Side-chain replacements in a minibinder against a Clostridium peptidoglycan recognition protein

The starting design was a helical minibinder of 94 residues, set against a largely loop-built surface of a peptidoglycan recognition protein family member from Clostridium. All structures and binding effects were predicted by computation, and none was measured.

Target sequence, possibly a single domain of the protein: MNIIETSFKWNGNLTYNNVPKMIVLHHLEAKSAEVTDIHSWHIGNGWTGIGYHYYVKKDGRIFRGRPEKAQGSHCPGANRCSIAICAEGDFMTETMNNVQKQTIVNLCKDICKRYEFKDIKGHKDVPYSTDCPGINYPLSEIKKLVNSSNISPSAPQKKSRYCESWQIFYNKITGTKAKISEDGFYGTSTQKSLDFLLTYINKGKKYKYCYEFQCWFNKITETRLPVTIDGEWGSNTEKAFNTINELVKA

Starting binder sequence: NAEYLQVLRTLRKMLKKLKSILADHPGLPEEYRATLRRLIRRVRRQIDILENLPEDNGSSSGSGITLTPYNRERARRIFRDTGRDLRRIYRVIR

Modelled complex:
Amino acid sequence: MNIIETSFKWNGNLTYNNVPKMIVLHHLEAKSAEVTDIHSWHIGNGWTGIGYHYYVKKDGRIFRGRPEKAQGSHCPGANRCSIAICAEGDFMTETMNNVQKQTIVNLCKDICKRYEFKDIKGHKDVPYSTDCPGINYPLSEIKKLVNSSNISPSAPQKKSRYCESWQIFYNKITGTKAKISEDGFYGTSTQKSLDFLLTYINKGKKYKYCYEFQCWFNKITETRLPVTIDGEWGSNTEKAFNTINELVKA
Amino acid sequence: NAEYLQVLRTLRKMLKKLKSILADHPGLPEEYRATLRRLIRRVRRQIDILENLPEDNGSSSGSGITLTPYNRERARRIFRDTGRDLRRIYRVIR
């Protein structure tokens, strides 16, 4: 996920007292703006500058506002305990496109994982009188999408042959005594196995298991998306890993 | 700072009054109801701006927030404009 940095000229000093415990979702309340326009508007309010931590444009680009540990200027009562994400658009009258929505979902997932919290609120849902982030902002859908991939199934869930094959592969190549279930159901254990193998490969053992992964991937996809079996972790192997990470969730 | 707190208190009282008029007079012509909604948004926005002002530099815990000259003048305009529009609306309510 690519975060675009901007060299802001702050009006004064940011206060680094933010302890994030939730995400607060906002809309721009305008059809479009550049991140620097927002910065100027917020300076005009008498603030230090852009009050949000992130700004997501309609084309899916993510701009950093304030550093995450800096106090925000976006929601009185939450400025010291939240990460603010502003979406380009006026969602009182507009509808959010799928690219922007998915970008916000992915950004929310990253933040929630790093800070180990689940709380995601619209600005209107913090004790404050506002229509932000707008009546057409897909607040409930975003919350659902962020949470559904992090929860072990307790309701009917479809078995996935990719998930089952991954679980078998992981147990086989790692030789771990604490094997994960090979039941074809995606859950927390399966995601941890994906994260672990990727982290292990990258911690100075970048090519360990790479050959085995490449062989396995070509086999399970029936070479529909072939990778070169060379034992080297290049862009094609990384794409293949990202593909299987999504296929196990289907 | 006492000025900041007094302005904020005045804006909050004004917001409460505007909301009560809109709720208590559902039969007002739409022209006046739209005016009340616009005033409510304007007052709410100014409260939000003031509540997001940074604390004074070098202050200890509990130090105040100082209004900027811009925010002081903006608050004055809001008080004047809201008073004018409320006088118009009260003539219709009677």

The binder's second helix supplied most of the interface. Its Arg45 formed a salt bridge with target Glu29, while Arg44, Asp48 and Glu51 rested against target Ser129, Tyr128 and Pro76, respectively. Binder Ile49 lay on target Asn45 and Trp47, Leu53 covered target Gly46, and Asn52 hydrogen-bonded to target Ser73, His74 and Asn79. From the third helix, Asn71 bonded to the backbone of target Asn45.

With Arg44 to Phe, the binder was predicted to grip the target about as well as before. Arginine had touched target Ser129, and the ring also reached Tyr128 and Thr130. The broader contact brought no evident benefit, so the starting design remained the current lead.

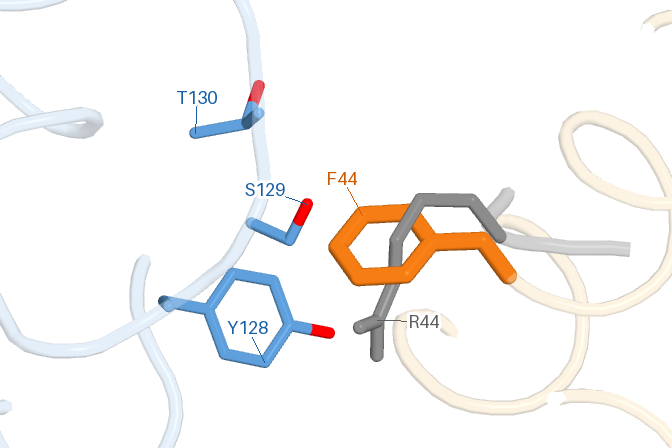
Arg44 to Phe, with the old side chain in gray, the new one in orange, and target Tyr128, Ser129 and Thr130 in blue. In every panel, a dashed line is a polar contact in that particular model; the discussion ignores those that don't recur across predictions.

The Ile49 to Arg mutant was dropped, as its computed binding was weaker. Arginine kept the main-chain hydrogen bond to target Trp47 and added a bond to Asn45, but no longer packed against the tryptophan. Nonpolar contact with Trp47 may have been worth more than the new polar bond.

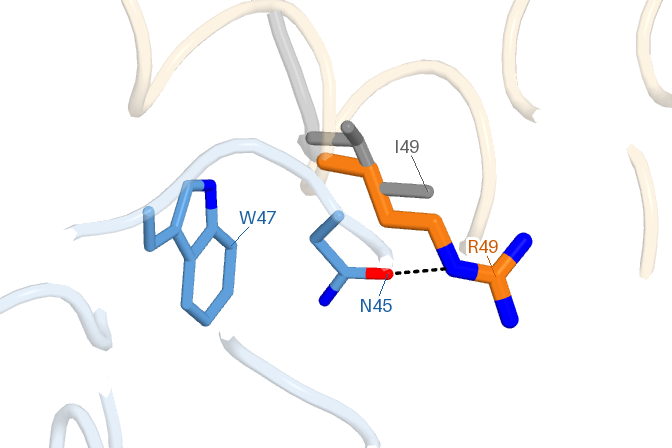
Ile49 to Arg, beside target Asn45 and Trp47.

The Leu53 to Ile mutant was expected to bind better and became the current lead. Both isomers covered target Gly46, but the binder shifted. Its Arg41 gained a salt bridge with target Asp131 and its Glu55 backbone bonded to target Gln71, while Asn52 lost backbone-mediated bonds with target Ser73 and His74. Branching nearer the main chain may have seated the helix more favorably.

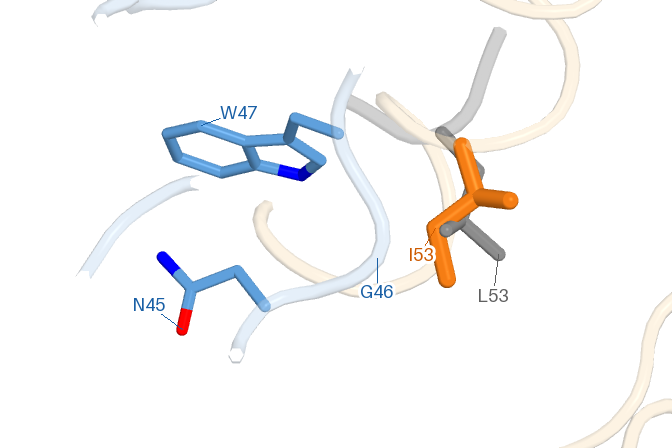
Leu53 to Ile, beside target Asn45, Gly46 and Trp47.

Modelled binding of the Asn71 to Thr mutant fell far below that of the current lead. Threonine bonded to the backbone of target Gly44 as well as Asn45, but the pose moved. Binder Glu55 lost its bonds to target Gln71 and Asn79, and binder Asp56 came off Trp47. In this background, those losses apparently outweighed the local gain.

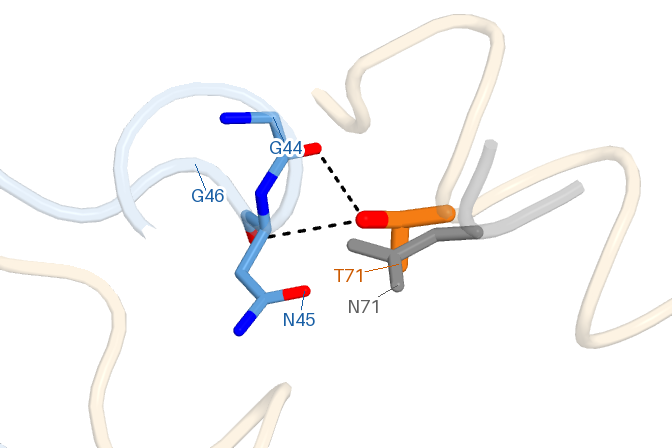
Asn71 to Thr, near target Gly44, Asn45 and Gly46.

With Glu55 to Ser, the predicted grip was far weaker. Glutamate had bonded to target Gln71 and Asn79, whereas serine made no lasting contact. The binder shifted, and its Asp56 lost contacts with target Trp47 and Thr48. Serine may have been too short, or too poor a helix former, to support this end of the second helix.

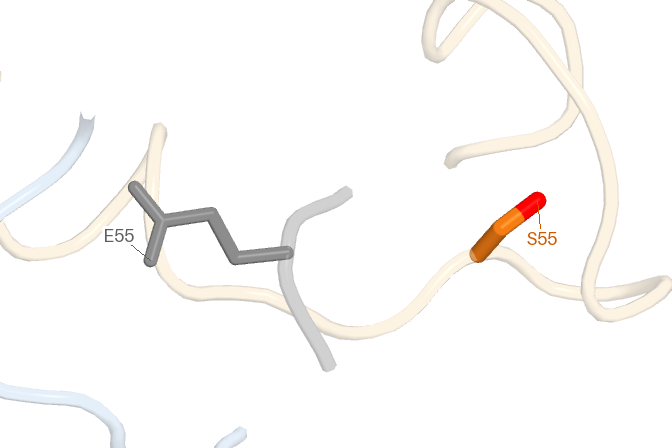
Glu55 to Ser, with the old binder superimposed on the new pose and no target residue close enough to draw.

The Glu55 to Leu mutant was kept as the current lead, with better computed binding. The main-chain bond to target Gln71 survived, although the bond to Asn79 did not. Binder Asn71 gained packing against target Asn45, while binder Asn52 and Asp56 lost some of theirs. These contacts did not readily explain the gain, though leucine's preference for helices may have contributed.

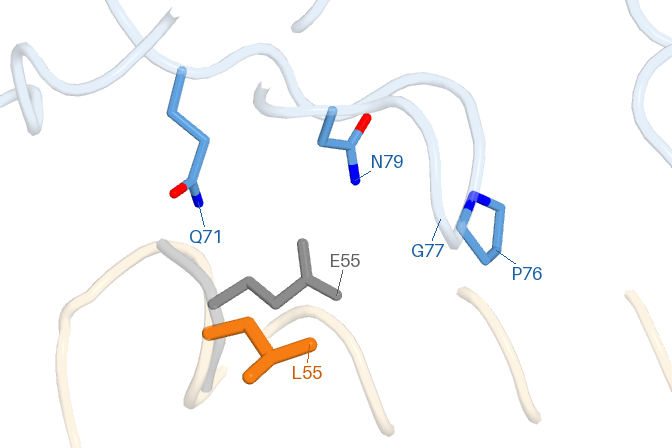
Glu55 to Leu, near target Gln71, Pro76, Gly77 and Asn79.

The Arg74 to Pro mutant was expected to bind far worse. Arginine had hydrogen-bonded to target Asn45 from the third helix, and the mutant could not be placed reliably on the target. Proline cannot donate a hydrogen bond and tends to disrupt helices, either of which could have mattered.

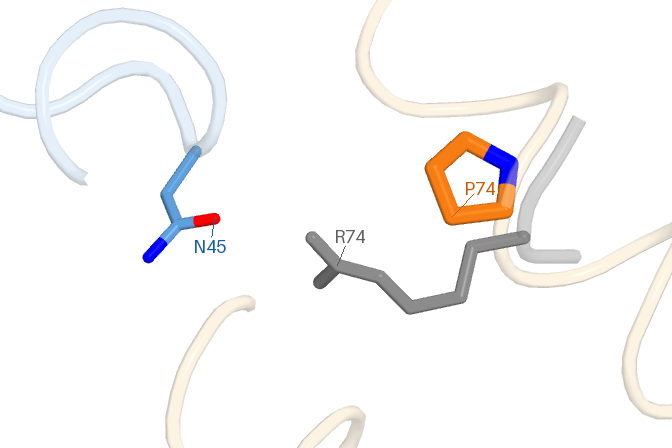
Arg74 to Pro, beside target Asn45.

Predicted binding of the Ile53 to Gln mutant trailed the current lead by a wide margin. Where isoleucine had rested on target Gly46, glutamine only grazed Gly46 and Trp47. The pose changed, rearranging contacts around target Ser73 and Pro76 and breaking the bond from binder Leu55 to Gln71. Having no side chain, glycine exposes a flat patch of backbone, which seemed to suit a compact nonpolar partner.

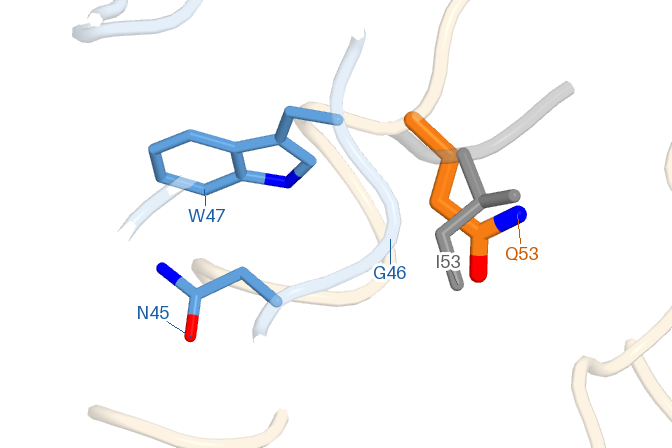
Ile53 to Gln, beside target Asn45, Gly46 and Trp47.

With Ile49 to Leu, Leu55 to Ala and Tyr70 to Ser together, the modelled grip was far poorer. Ile49 had contacted target Asn45 and Trp47, Leu55 had bonded to Gln71, and Tyr70 had covered Gly44. No dependable pose emerged. Reshaping or shrinking these side chains plausibly removed support, but no single replacement could be blamed.

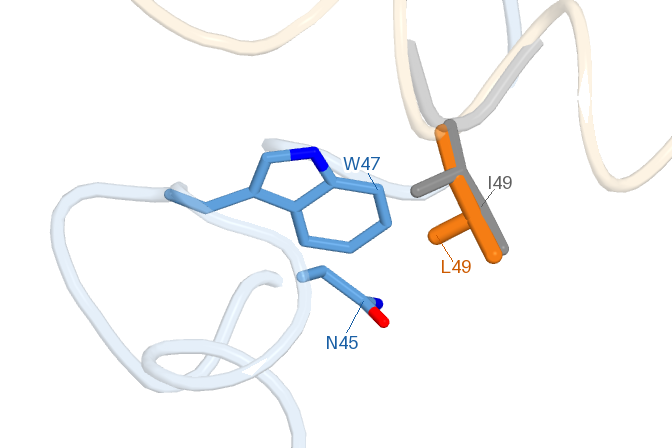
Ile49 to Leu, near target Asn45 and Trp47, with the mutant superimposed on the earlier design's pose.

The Gln6 to Arg mutant showed neither gain nor loss in predicted binding and was not retained. This position lay in the first helix, where neither side chain made sustained contact with the target.

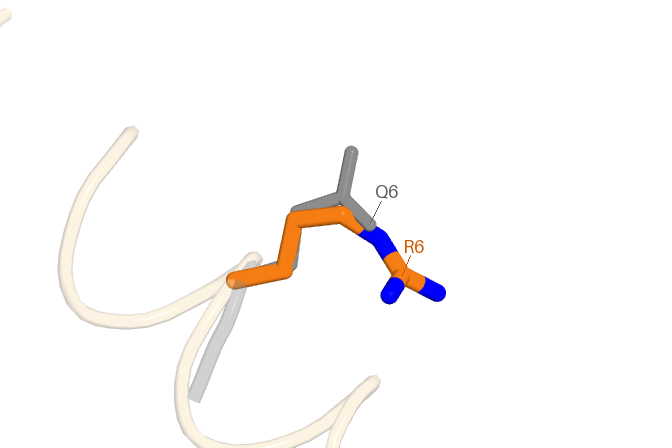
Gln6 to Arg, with no target residue close enough to draw.

The mutant combining Pro54 to Arg, Asn71 to Glu and Glu73 to Arg was expected to bind worse. Positions 54 and 73 had no stable target contact before or after. Glu71 only brushed target Gly44 to Gly46, losing the bond to the Asn45 backbone, perhaps because a carboxylate cannot act as a donor. Despite new packing on target Ser73 and Pro76, binder Thr68 and Tyr70 stopped packing against Gly44, and Asn57 lost its bond to target Thr48. The replacements' individual effects were not resolved.

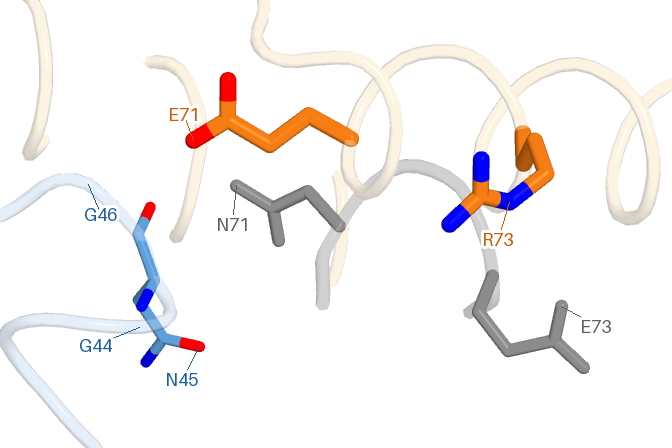
Asn71 to Glu and Glu73 to Arg, shown with target Gly44, Asn45 and Gly46.

Computed binding of the mutant carrying Val43 to Ile, Ile53 to Arg and Asn57 to Asp fell far short of the current lead, and its placement was uncertain. Val43 had not engaged the target, whereas Ile53 had covered target Gly46 and Asn57 had bonded to Thr48. A long, charged side chain may have fitted poorly over Gly46, in keeping with the glutamine result, although it was not tested alone.

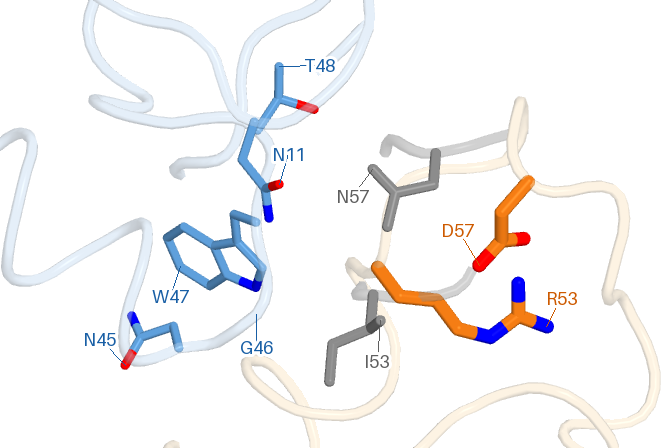
Asn57 to Asp and Ile53 to Arg, near target Asn11 and Asn45 to Thr48, with the mutant superimposed on the earlier design's pose.

With Pro54 to Ala, Leu55 to Gln and Asn71 to Thr, the binder was predicted to grip better and became the current lead. Gln55 kept the main-chain bond to target Gln71 and added bonds to Asn79 and the Pro76 backbone, as suits an amide able both to donate and to accept. Thr71 bonded to the backbone of target Asn45. Ala54 made no lasting contact but may have steadied the helix. Binder Glu51 and Asn52 gained packing on target Pro76, while hydrogen bonds from Asn52 to target Ser73 and from Asn57 to target Thr48 were lost. No replacement could be credited alone. Since Thr71 by itself had fared far worse earlier, its effect either depended on its neighbors or was outweighed here.

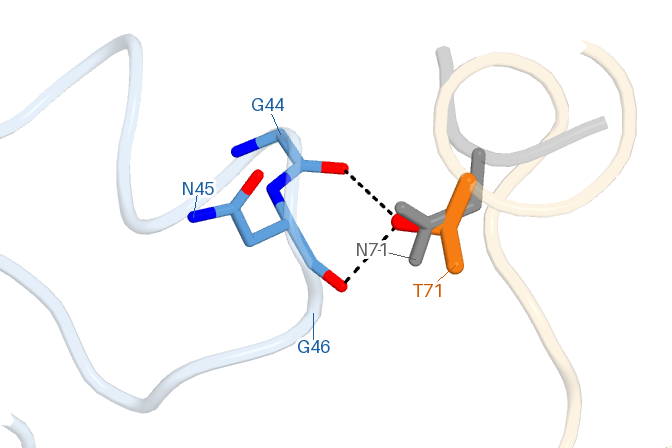
Asn71 to Thr, beside target Gly44, Asn45 and Gly46.

The Thr68 to Ala mutant was set aside, with weaker modelled binding. From the loop before the third helix, threonine had lain against target Gly44 and bonded to its backbone. Alanine, smaller and lacking a hydroxyl, only skimmed Gly44 to Gly46, which probably explained the loss.

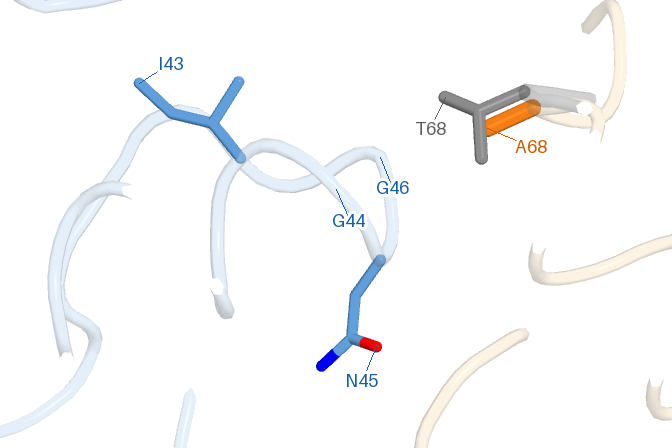
Thr68 to Ala, near target Ile43, Gly44, Asn45 and Gly46.

The best design overall carried Leu53 to Ile, Pro54 to Ala, Glu55 to Gln and Asn71 to Thr. It was predicted to bind far better than the starting design, and its interface was modelled with confidence.

Final binder sequence: NAEYLQVLRTLRKMLKKLKSILADHPGLPEEYRATLRRLIRRVRRQIDILENIAQDNGSSSGSGITLTPYTRERARRIFRDTGRDLRRIYRVIR

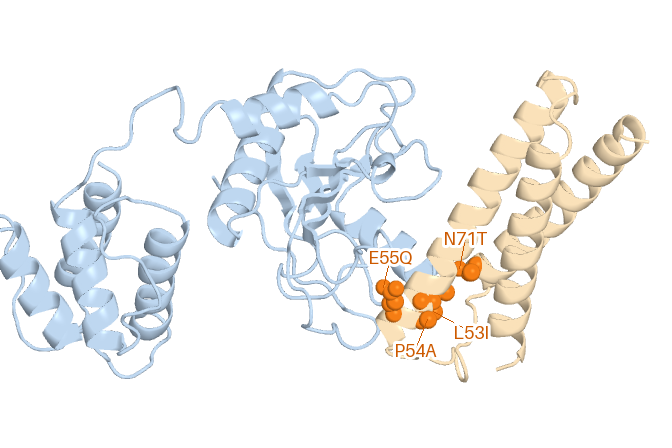
The final complex, with the target in pale blue, the binder in pale orange, and side chains that differ from the start as orange spheres.

Taken together, the predictions favored nonpolar cover for target Asn45 to Trp47, supplied by isoleucines at binder positions 49 and 53 and surrounded by hydrogen bonds. On one side, binder Asn52 and Gln55 engaged the target loop from Gln71 to Asn79, with position 55 favoring longer, helix-compatible residues such as leucine or glutamine. On the other, the hydroxyl-bearing Thr68, aromatic Tyr70, a small neutral polar residue at 71 and Arg74 held target Gly44 and Asn45. Binder Arg41, Arg45 and Asp56 formed salt bridges with target Asp131, Glu29 and Arg66, respectively, although these positions were never varied. The predictions argued against arginine at 49, long polar side chains at 53, serine at 55, alanine at 68, proline at 74 and, less certainly, glutamate at 71.